Engineer: The starting design is a nanobody aimed at a phage protein.

Target: MKHKLLKIANDLNTLIIYSKENVECSFETGVCEDEVILFFHHYSDEYNTEVKNILFAEYHTSEALHDKFELAKKVIKGECLIDE

Nanobody: QVQLVESGGGLVQAGGSLRLSCAVSGRTLYIVYMGWFRQAPGKEREFVATILTRPGNTLYADSVKGRFTISRDTAKNMVFLQMNSLKIEDTALYYCAVSNADSYSNFIRGSDVDYWGQGTQVTVSS

Co-folded model of the target and the binder:
């Protein structure tokens, strides 16, 4: 599972760093007691909180991680919001 | 699993102030939303305030804006609700609540909550 999370982190960070879109986002890696968790943050005035998160955790299924990853890619490309 | 313990409720006169505390323990790394809900007698449980653990943005119910402030102590893993200018209609059982980001909601509905505290009573007298 950790190797999947590492690949997701590397791929999303690459997309964020080289993005030519005017999309405000950030990425965070957390570790606690040998458990890895990833947070993708998207900032938008369309959100009531002005930010929403996509969480990638070791307890998520491979299918859930894939769906979350595909959503994050669309958001980085400016194609949708989190919840679309 | 996550455990929540509220404290700080009590009896207060209208116009007064009270500070609620919630100690959060367990596997808290994945908790993204922390907040407060309340339930007055004979009414449904309603949203009061929420704070995102990352990056710390907040949201308030209209009925409490400008009077209540939610905050965190990340080192002690606690969340607080500072209640100022209290009104009789603020009388309720106040619940600490937390959630992860899986729902993508704004954490304003009880159905968005993953873990509830037991509640602490706030009573505002005239």
């Amino acid at each position: 599972m950790k190797h999947k999370l590492l690949k997701i982190a590397n791929d999303l960070n690459t997309l964020i760093i080289y993005s030519k879109e005017n999309v405000e986002c950030s990425f965070e890696t957390g570790v606690c007691e040998d458990e890895v968790i990833l947070f993708f943050h998207h900032y938008s005035d369309e959100y009531n909180t002005e930010v929403k998160n996509i969480l990638f955790a070791e307890y998520h299924t491979s299918e859930a991680l894939h769906d979350k990853f595909e959503l994050a890619k669309k958001v980085i490309k400016g194609e949708c919001l989190i919840d679309e | 699993q996550v455990q929540l313990v509220e404290s700080g409720g009590g009896l207060v006169q209208a116009g007064g102030s009270l500070r609620l505390s919630c100690a959060v323990s367990g596997r808290t790394l994945y908790i993204v939303y922390m907040g407060w809900f309340r339930q007055a007698p004979g009414k449904e449980r309603e949203f009061v305030a929420t704070i995102l653990t990352r990056p710390g943005n907040t949201l308030y119910a209209d009925s409490v804006k400008g009077r209540f402030t939610i905050s965190r102590d990340t080192a002690k893993n606690m969340v607080f609700l500072q209640m100022n200018s209290l009104k009789i209609e603020d009388t309720a059982l106040y619940y600490c609540a937390v959630s992860n980001a899986d729902s993508y909601s704004n954490f304003i509905r009880g159905s968005d909550v993953d873990y509830w505290g037991q509640g602490t009573q706030v009573t505002v007298s005239s």

How does it sit, numbering each chain sequentially?

Analyst: All three binding loops take part. CDR1 meets the target's C32, E35, I37 and Y59. CDR2 lies across strand residues E28, F39 and V51 and the target loop holding N48 and T49. CDR3 reaches from that loop to the helix bearing K68 and L71. Every structure and outcome here is a computed prediction, with no laboratory measurement behind it.

Engineer: The first candidate swaps Y30S and S105F in the binder. Y30, in CDR1, rests on the target's I37 and Y59, while S105, in CDR3, has no steady partner.

Analyst: Computed binding goes down from the start, and no reliable pose emerges. Serine may leave a hydrophobic patch uncovered, or phenylalanine may crowd CDR3. The start remains the running best.

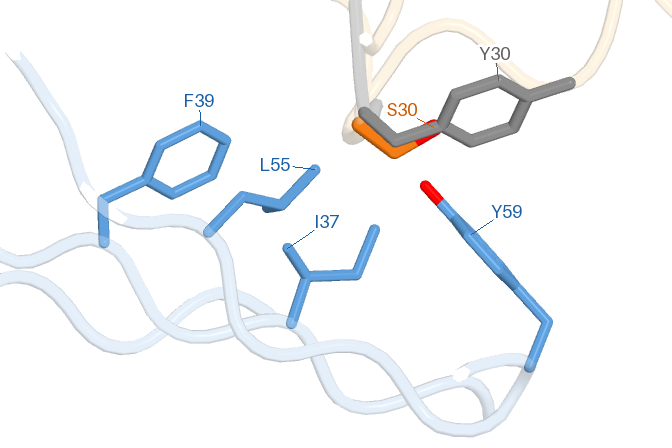
Y30S near the target's I37, F39, L55 and Y59, with the old side chain gray, the new one orange and target residues blue. The close-ups each come from a single predicted structure, whose polar contacts are dashed; a bond that most other predictions lack is treated as absent in the text.

Engineer: What about R54N with Y104W? R54, in CDR2, has a salt bridge to the target's E28, packing against F39 and a backbone hydrogen bond to N53. Y104, in CDR3, nestles among the target's I54, L71, I82 and D83, hydrogen bonding to K68 and, through the backbone, K52.

Analyst: The pair is disfavored by the calculation, and its placement is uncertain. Asparagine cannot form the salt bridge, and tryptophan is bulkier and lacks tyrosine's hydroxyl. Either could be responsible.

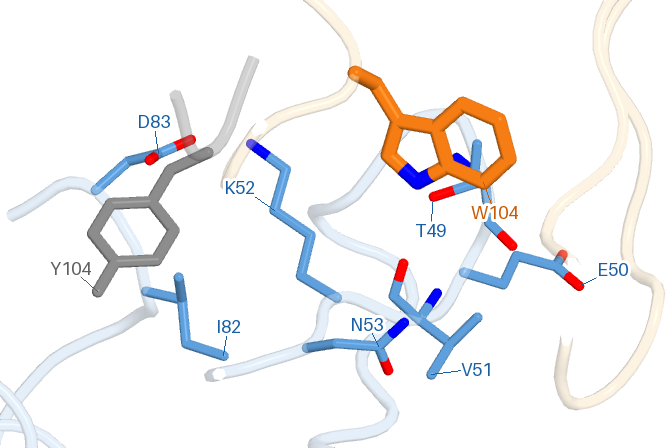
Y104W laid onto the earlier design's pose, near the target's K52, N53, I82 and D83.

Engineer: Take L52F and N106Y. CDR2's L52 leans on the target's T49, and CDR3's N106 on its N48.

Analyst: The modelled interface deteriorates, leaving no trustworthy pose. Two added rings beside the same target loop may be too much bulk.

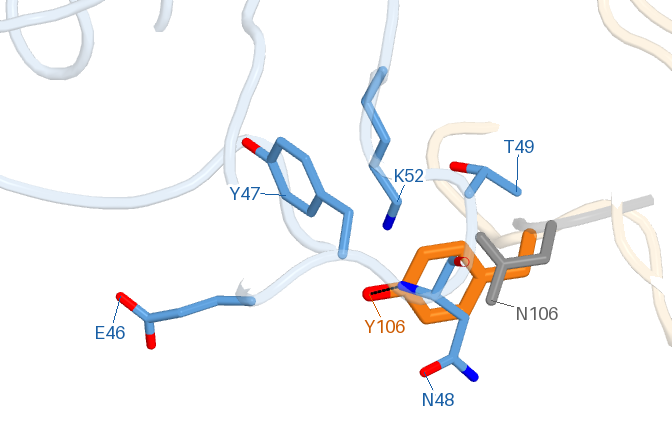
N106Y beside the target's Y47, N48, T49 and K52.

Engineer: How does L29F with N106G fare? L29, in CDR1, covers the target's C32 and I37, and N106 touches its N48.

Analyst: Computed binding is about level, so neither swap is kept. F29 spreads onto the target's G30, V31 and E35 too, and binder Y30 picks up E35. Meanwhile G106 has no lasting contact, and binder Y104 slips off the target's I54. Gains and losses may cancel.

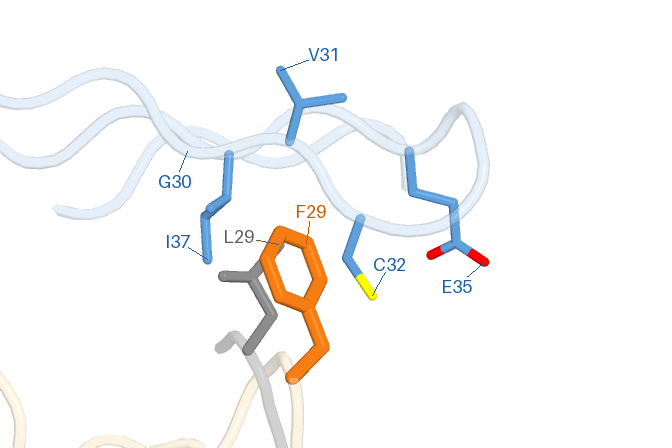
L29F with the target's G30, V31, C32, E35 and I37.

Engineer: And L29S with L52H? Those leucines sit on the target's C32 and I37, and on its T49, respectively.

Analyst: The calculation shows no real preference, and the start stays. S29 retains only C32, while H52 lies against the target's V51 and hydrogen bonds to N53. Binder Y33 gains a hydrogen bond to the target's T49, and binder A101 meets L55. R54 adds the target's H41 but loses its backbone bond to N53. These shifts may compensate for the smaller residue at 29.

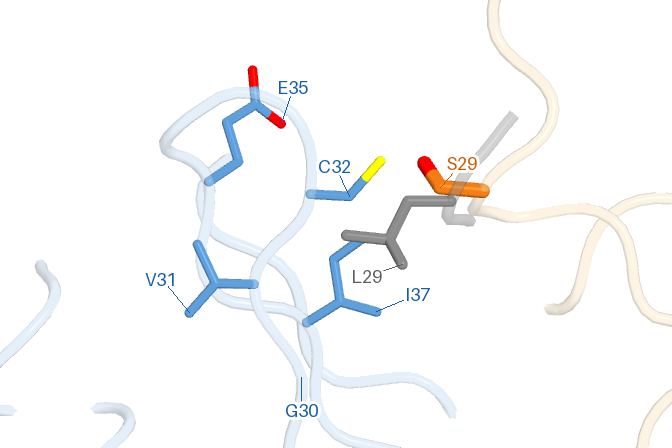
L29S with the target's G30, V31, C32, E35 and I37.

Engineer: Consider S103H and N106Y, both in CDR3. S103 has no regular contact, and N106 rests on the target's N48.

Analyst: The modelled interface holds steady, and the pair is not adopted. H103 finds no partner either. Y106 lies along the target's Y47, N48, T49 and K52 and hydrogen bonds to the N48 backbone, so more contact need not mean stronger predicted binding. Since tyrosine can fit here, the earlier setback more likely involves L52F, alone or in combination.

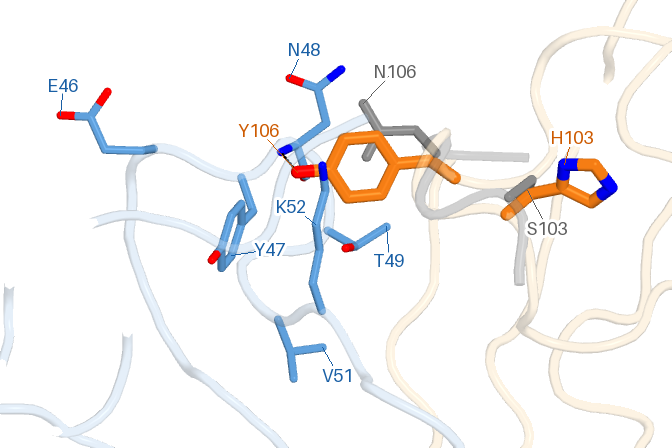
N106Y and S103H, with the target's Y47, N48, T49, V51 and K52.

Engineer: This candidate has L29M and R54I. L29 touches the target's C32 and I37, and R54 its E28, F39 and N53.

Analyst: Down goes computed binding, with no dependable pose. Position 29 has accommodated both serine and phenylalanine, so suspicion falls on isoleucine, which is short, branched and unable to pair with E28's charge.

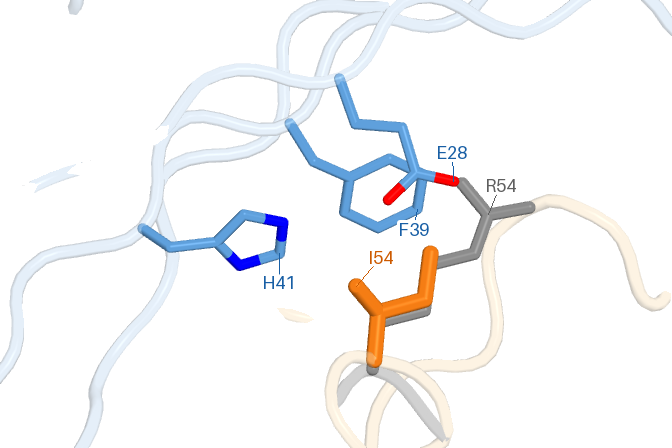
R54I facing the target's E28, F39 and H41.

Engineer: What if the same residues, on those same target strands, get L29I and R54Y?

Analyst: That is disfavored by the calculation, which cannot place the binder with confidence. Tyrosine could in principle stack on the target's F39, but it offers E28 no positive charge, plausibly the greater need.

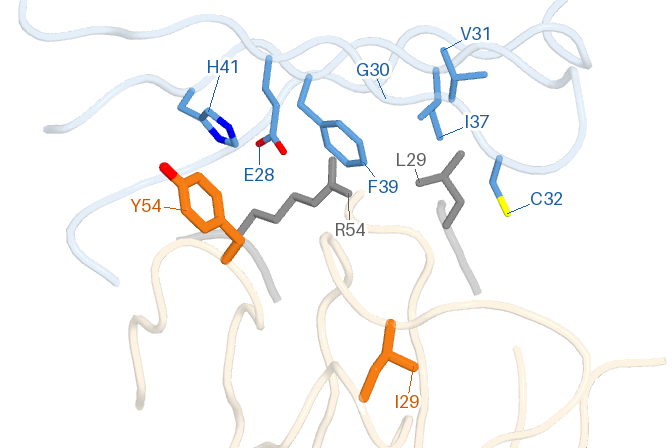
R54Y and L29I laid onto the earlier design's pose, near the target's E28, C32, I37, F39 and H41.

Engineer: Now P55L and D102S. CDR2's P55 sits against the target's V51. CDR3's D102 hydrogen bonds to the target's H60 and forms a salt bridge with its K68.

Analyst: The modelled interface deteriorates and the pose becomes unclear. Serine gives up the charge facing that helix lysine, and leucine may fit poorly in place of compact proline. Their effects cannot be separated.

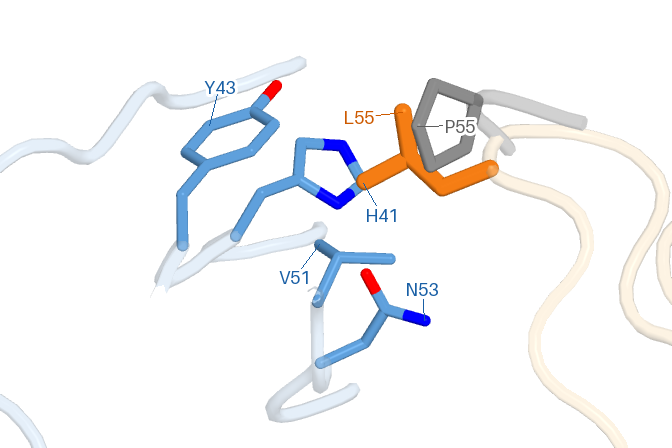
P55L near the target's H41, Y43, V51 and N53.

Engineer: How about N57A with D102L? N57, in CDR2, hydrogen bonds to the target's T49 backbone and touches V51, while D102 engages its H60 and K68.

Analyst: Computed binding goes down, without a credible pose. Both new side chains are nonpolar and cannot make those bonds, so either loss could explain it.

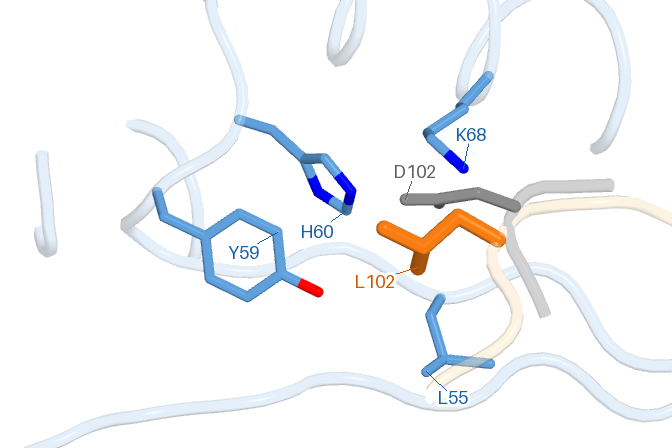
D102L among the target's L55, Y59, H60 and K68.

Engineer: Suppose R54Y comes with N106S. R54 holds the target's E28, F39 and N53, and N106 meets its N48.

Analyst: This candidate is disfavored, and its position is unresolved. Position 106 has tolerated glycine and tyrosine, whereas every candidate lacking R54 has declined. That points to the arginine, though it is never swapped alone.

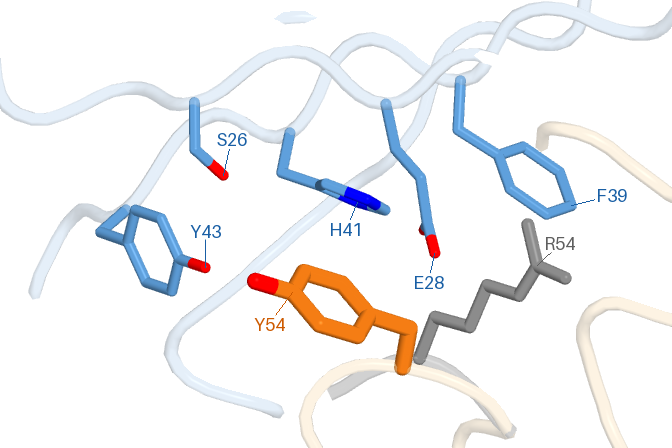
R54Y near the target's E28, F39, H41 and Y43.

Engineer: What happens with P55V and S105G? P55 contacts the target's V51, and S105 has no consistent partner.

Analyst: The modelled interface improves greatly, making this the running best, with both swaps carried forward. V55 settles against the target's H41, and G105 only grazes its K52 and E84. Binder N106 gains a hydrogen bond to the target's N48. R54 keeps its salt bridge to E28 but loses its packing there and its backbone bond to N53. These modest shifts hardly explain so large a gain. Replacing proline and adding glycine may let both loops seat more easily.

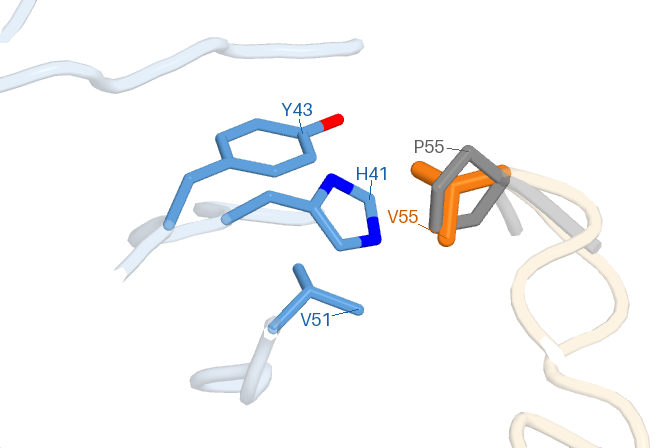
P55V beside the target's H41, Y43 and V51.

Engineer: On that design, take R27Y and D102F. CDR1's R27 forms a salt bridge with the target's E35. D102 pairs with its K68 and now hydrogen bonds to both Y59 and H60.

Analyst: Computed binding goes down sharply from the running best, and no convincing pose remains. Neutral rings replace charged partners at separate parts of the site, probably costing both salt bridges.

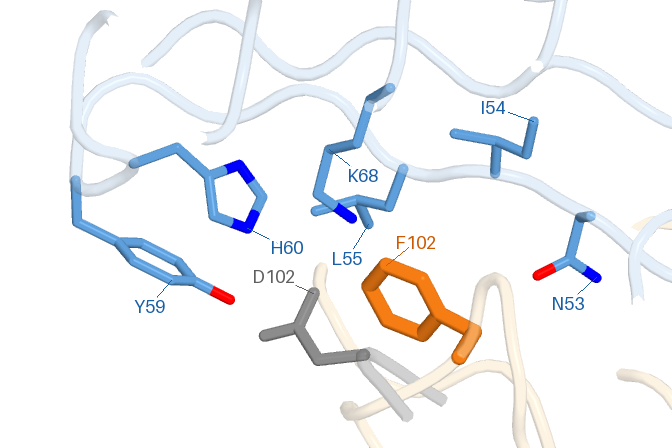
D102F near the target's L55, Y59, H60 and K68.

Engineer: And L52V with N57Q? L52 rests on the target's T49, while N57 bonds to that residue's backbone and touches V51.

Analyst: The calculation strongly disfavors it. V52 touches the target's T49 and V51, and Q57 stays on V51 but hydrogen bonds to E50 instead. The longer amide may overshoot the T49 backbone, though valine could share the blame.

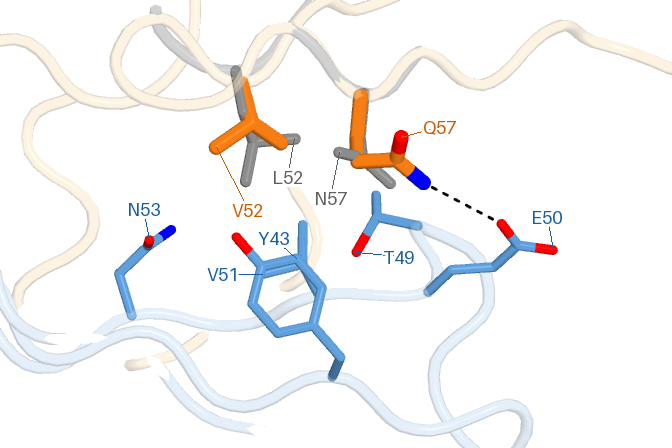
N57Q and L52V with the target's T49, E50, V51 and N53.

Engineer: Another candidate combines L29F and S103R. L29 lies on the target's C32 and I37, and S103 just brushes its E84.

Analyst: Computed binding goes up, and both swaps enter the running best. F29 extends over the target's G30 and V31 as well, while R103 still only skims E84. Broader packing or attraction to the acidic chain end might help. L29F brought no net gain in its earlier pairing, so the credit is uncertain.

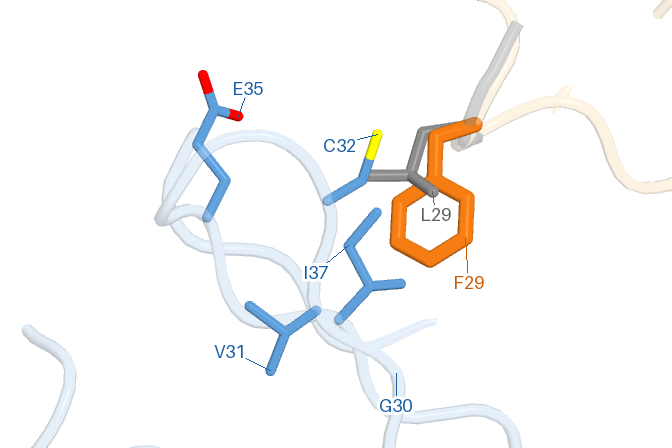
L29F against the target's G30, V31, C32, E35 and I37.

Engineer: What about A101G and N106D in CDR3? A101 has no stable contact, and N106 touches and hydrogen bonds to the target's N48.

Analyst: The pair is favored by the calculation and becomes the running best. D106 preserves the N48 contacts and adds a salt bridge to the target's K52. G101 lightly brushes the target's N53, and binder D102 loses its bond to Y59. Adding a complementary charge with little change in shape is a plausible reason, although glycine may contribute.

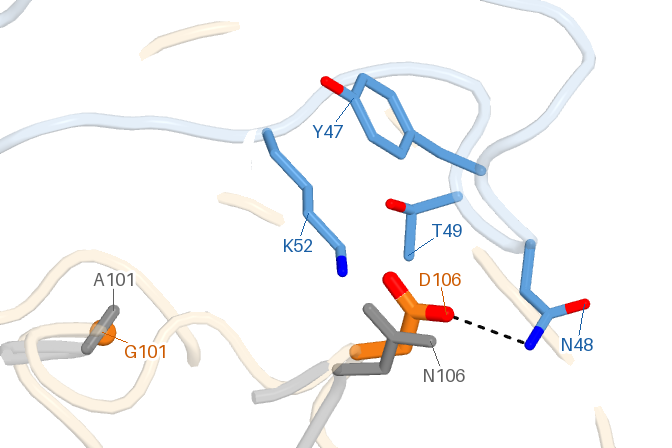
N106D and A101G, with the target's Y47, N48, T49 and K52.

Engineer: Which design comes out best overall?

Analyst: That one, carrying L29F, P55V, A101G, S103R, S105G and N106D. Its predicted binding is far better than the start's, and its modelled pose is confident.

Final sequence: QVQLVESGGGLVQAGGSLRLSCAVSGRTFYIVYMGWFRQAPGKEREFVATILTRVGNTLYADSVKGRFTISRDTAKNMVFLQMNSLKIEDTALYYCAVSNGDRYGDFIRGSDVDYWGQGTQVTVSS

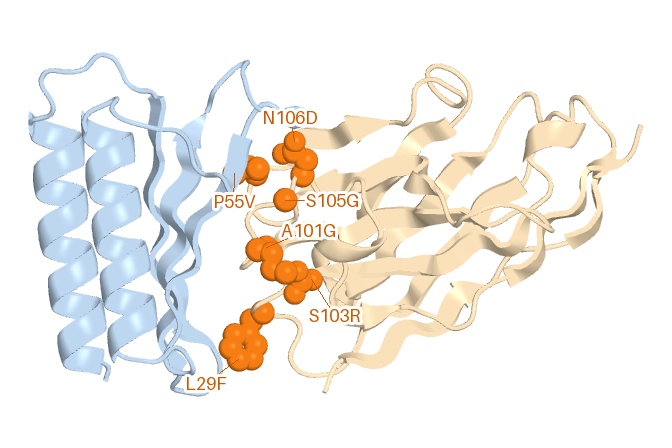
The whole final complex, with the target pale blue, the binder pale orange and side chains that differ from the start as orange spheres.

Engineer: So what does this target want from a binder?

Analyst: With the caveat that swaps always come in pairs, the predictions favor complementary charges around a packed surface. Binder R27, R54 and R109 pair with the target's E35, E28 and E84, while binder D102 and D106 pair with its K68 and K52. Binder N57 supplies a short amide for the target's T49 backbone, with L52 packed alongside.

They also favor aromatic cover: binder F29 and Y30 over the target's C32, I37 and Y59, and binder Y104 among its I54, L71 and I82. The best design has compact valine at binder position 55, against the target's H41 and V51, and glycines at 101 and 105. Positions 29, 103 and 106 appear the most forgiving.

The predictions argue against removing the charge at binder position 54 or 102 and against altering N57. Less firmly, they discourage shrinking Y30, replacing R27, or putting larger rings at 52, 104 or 105.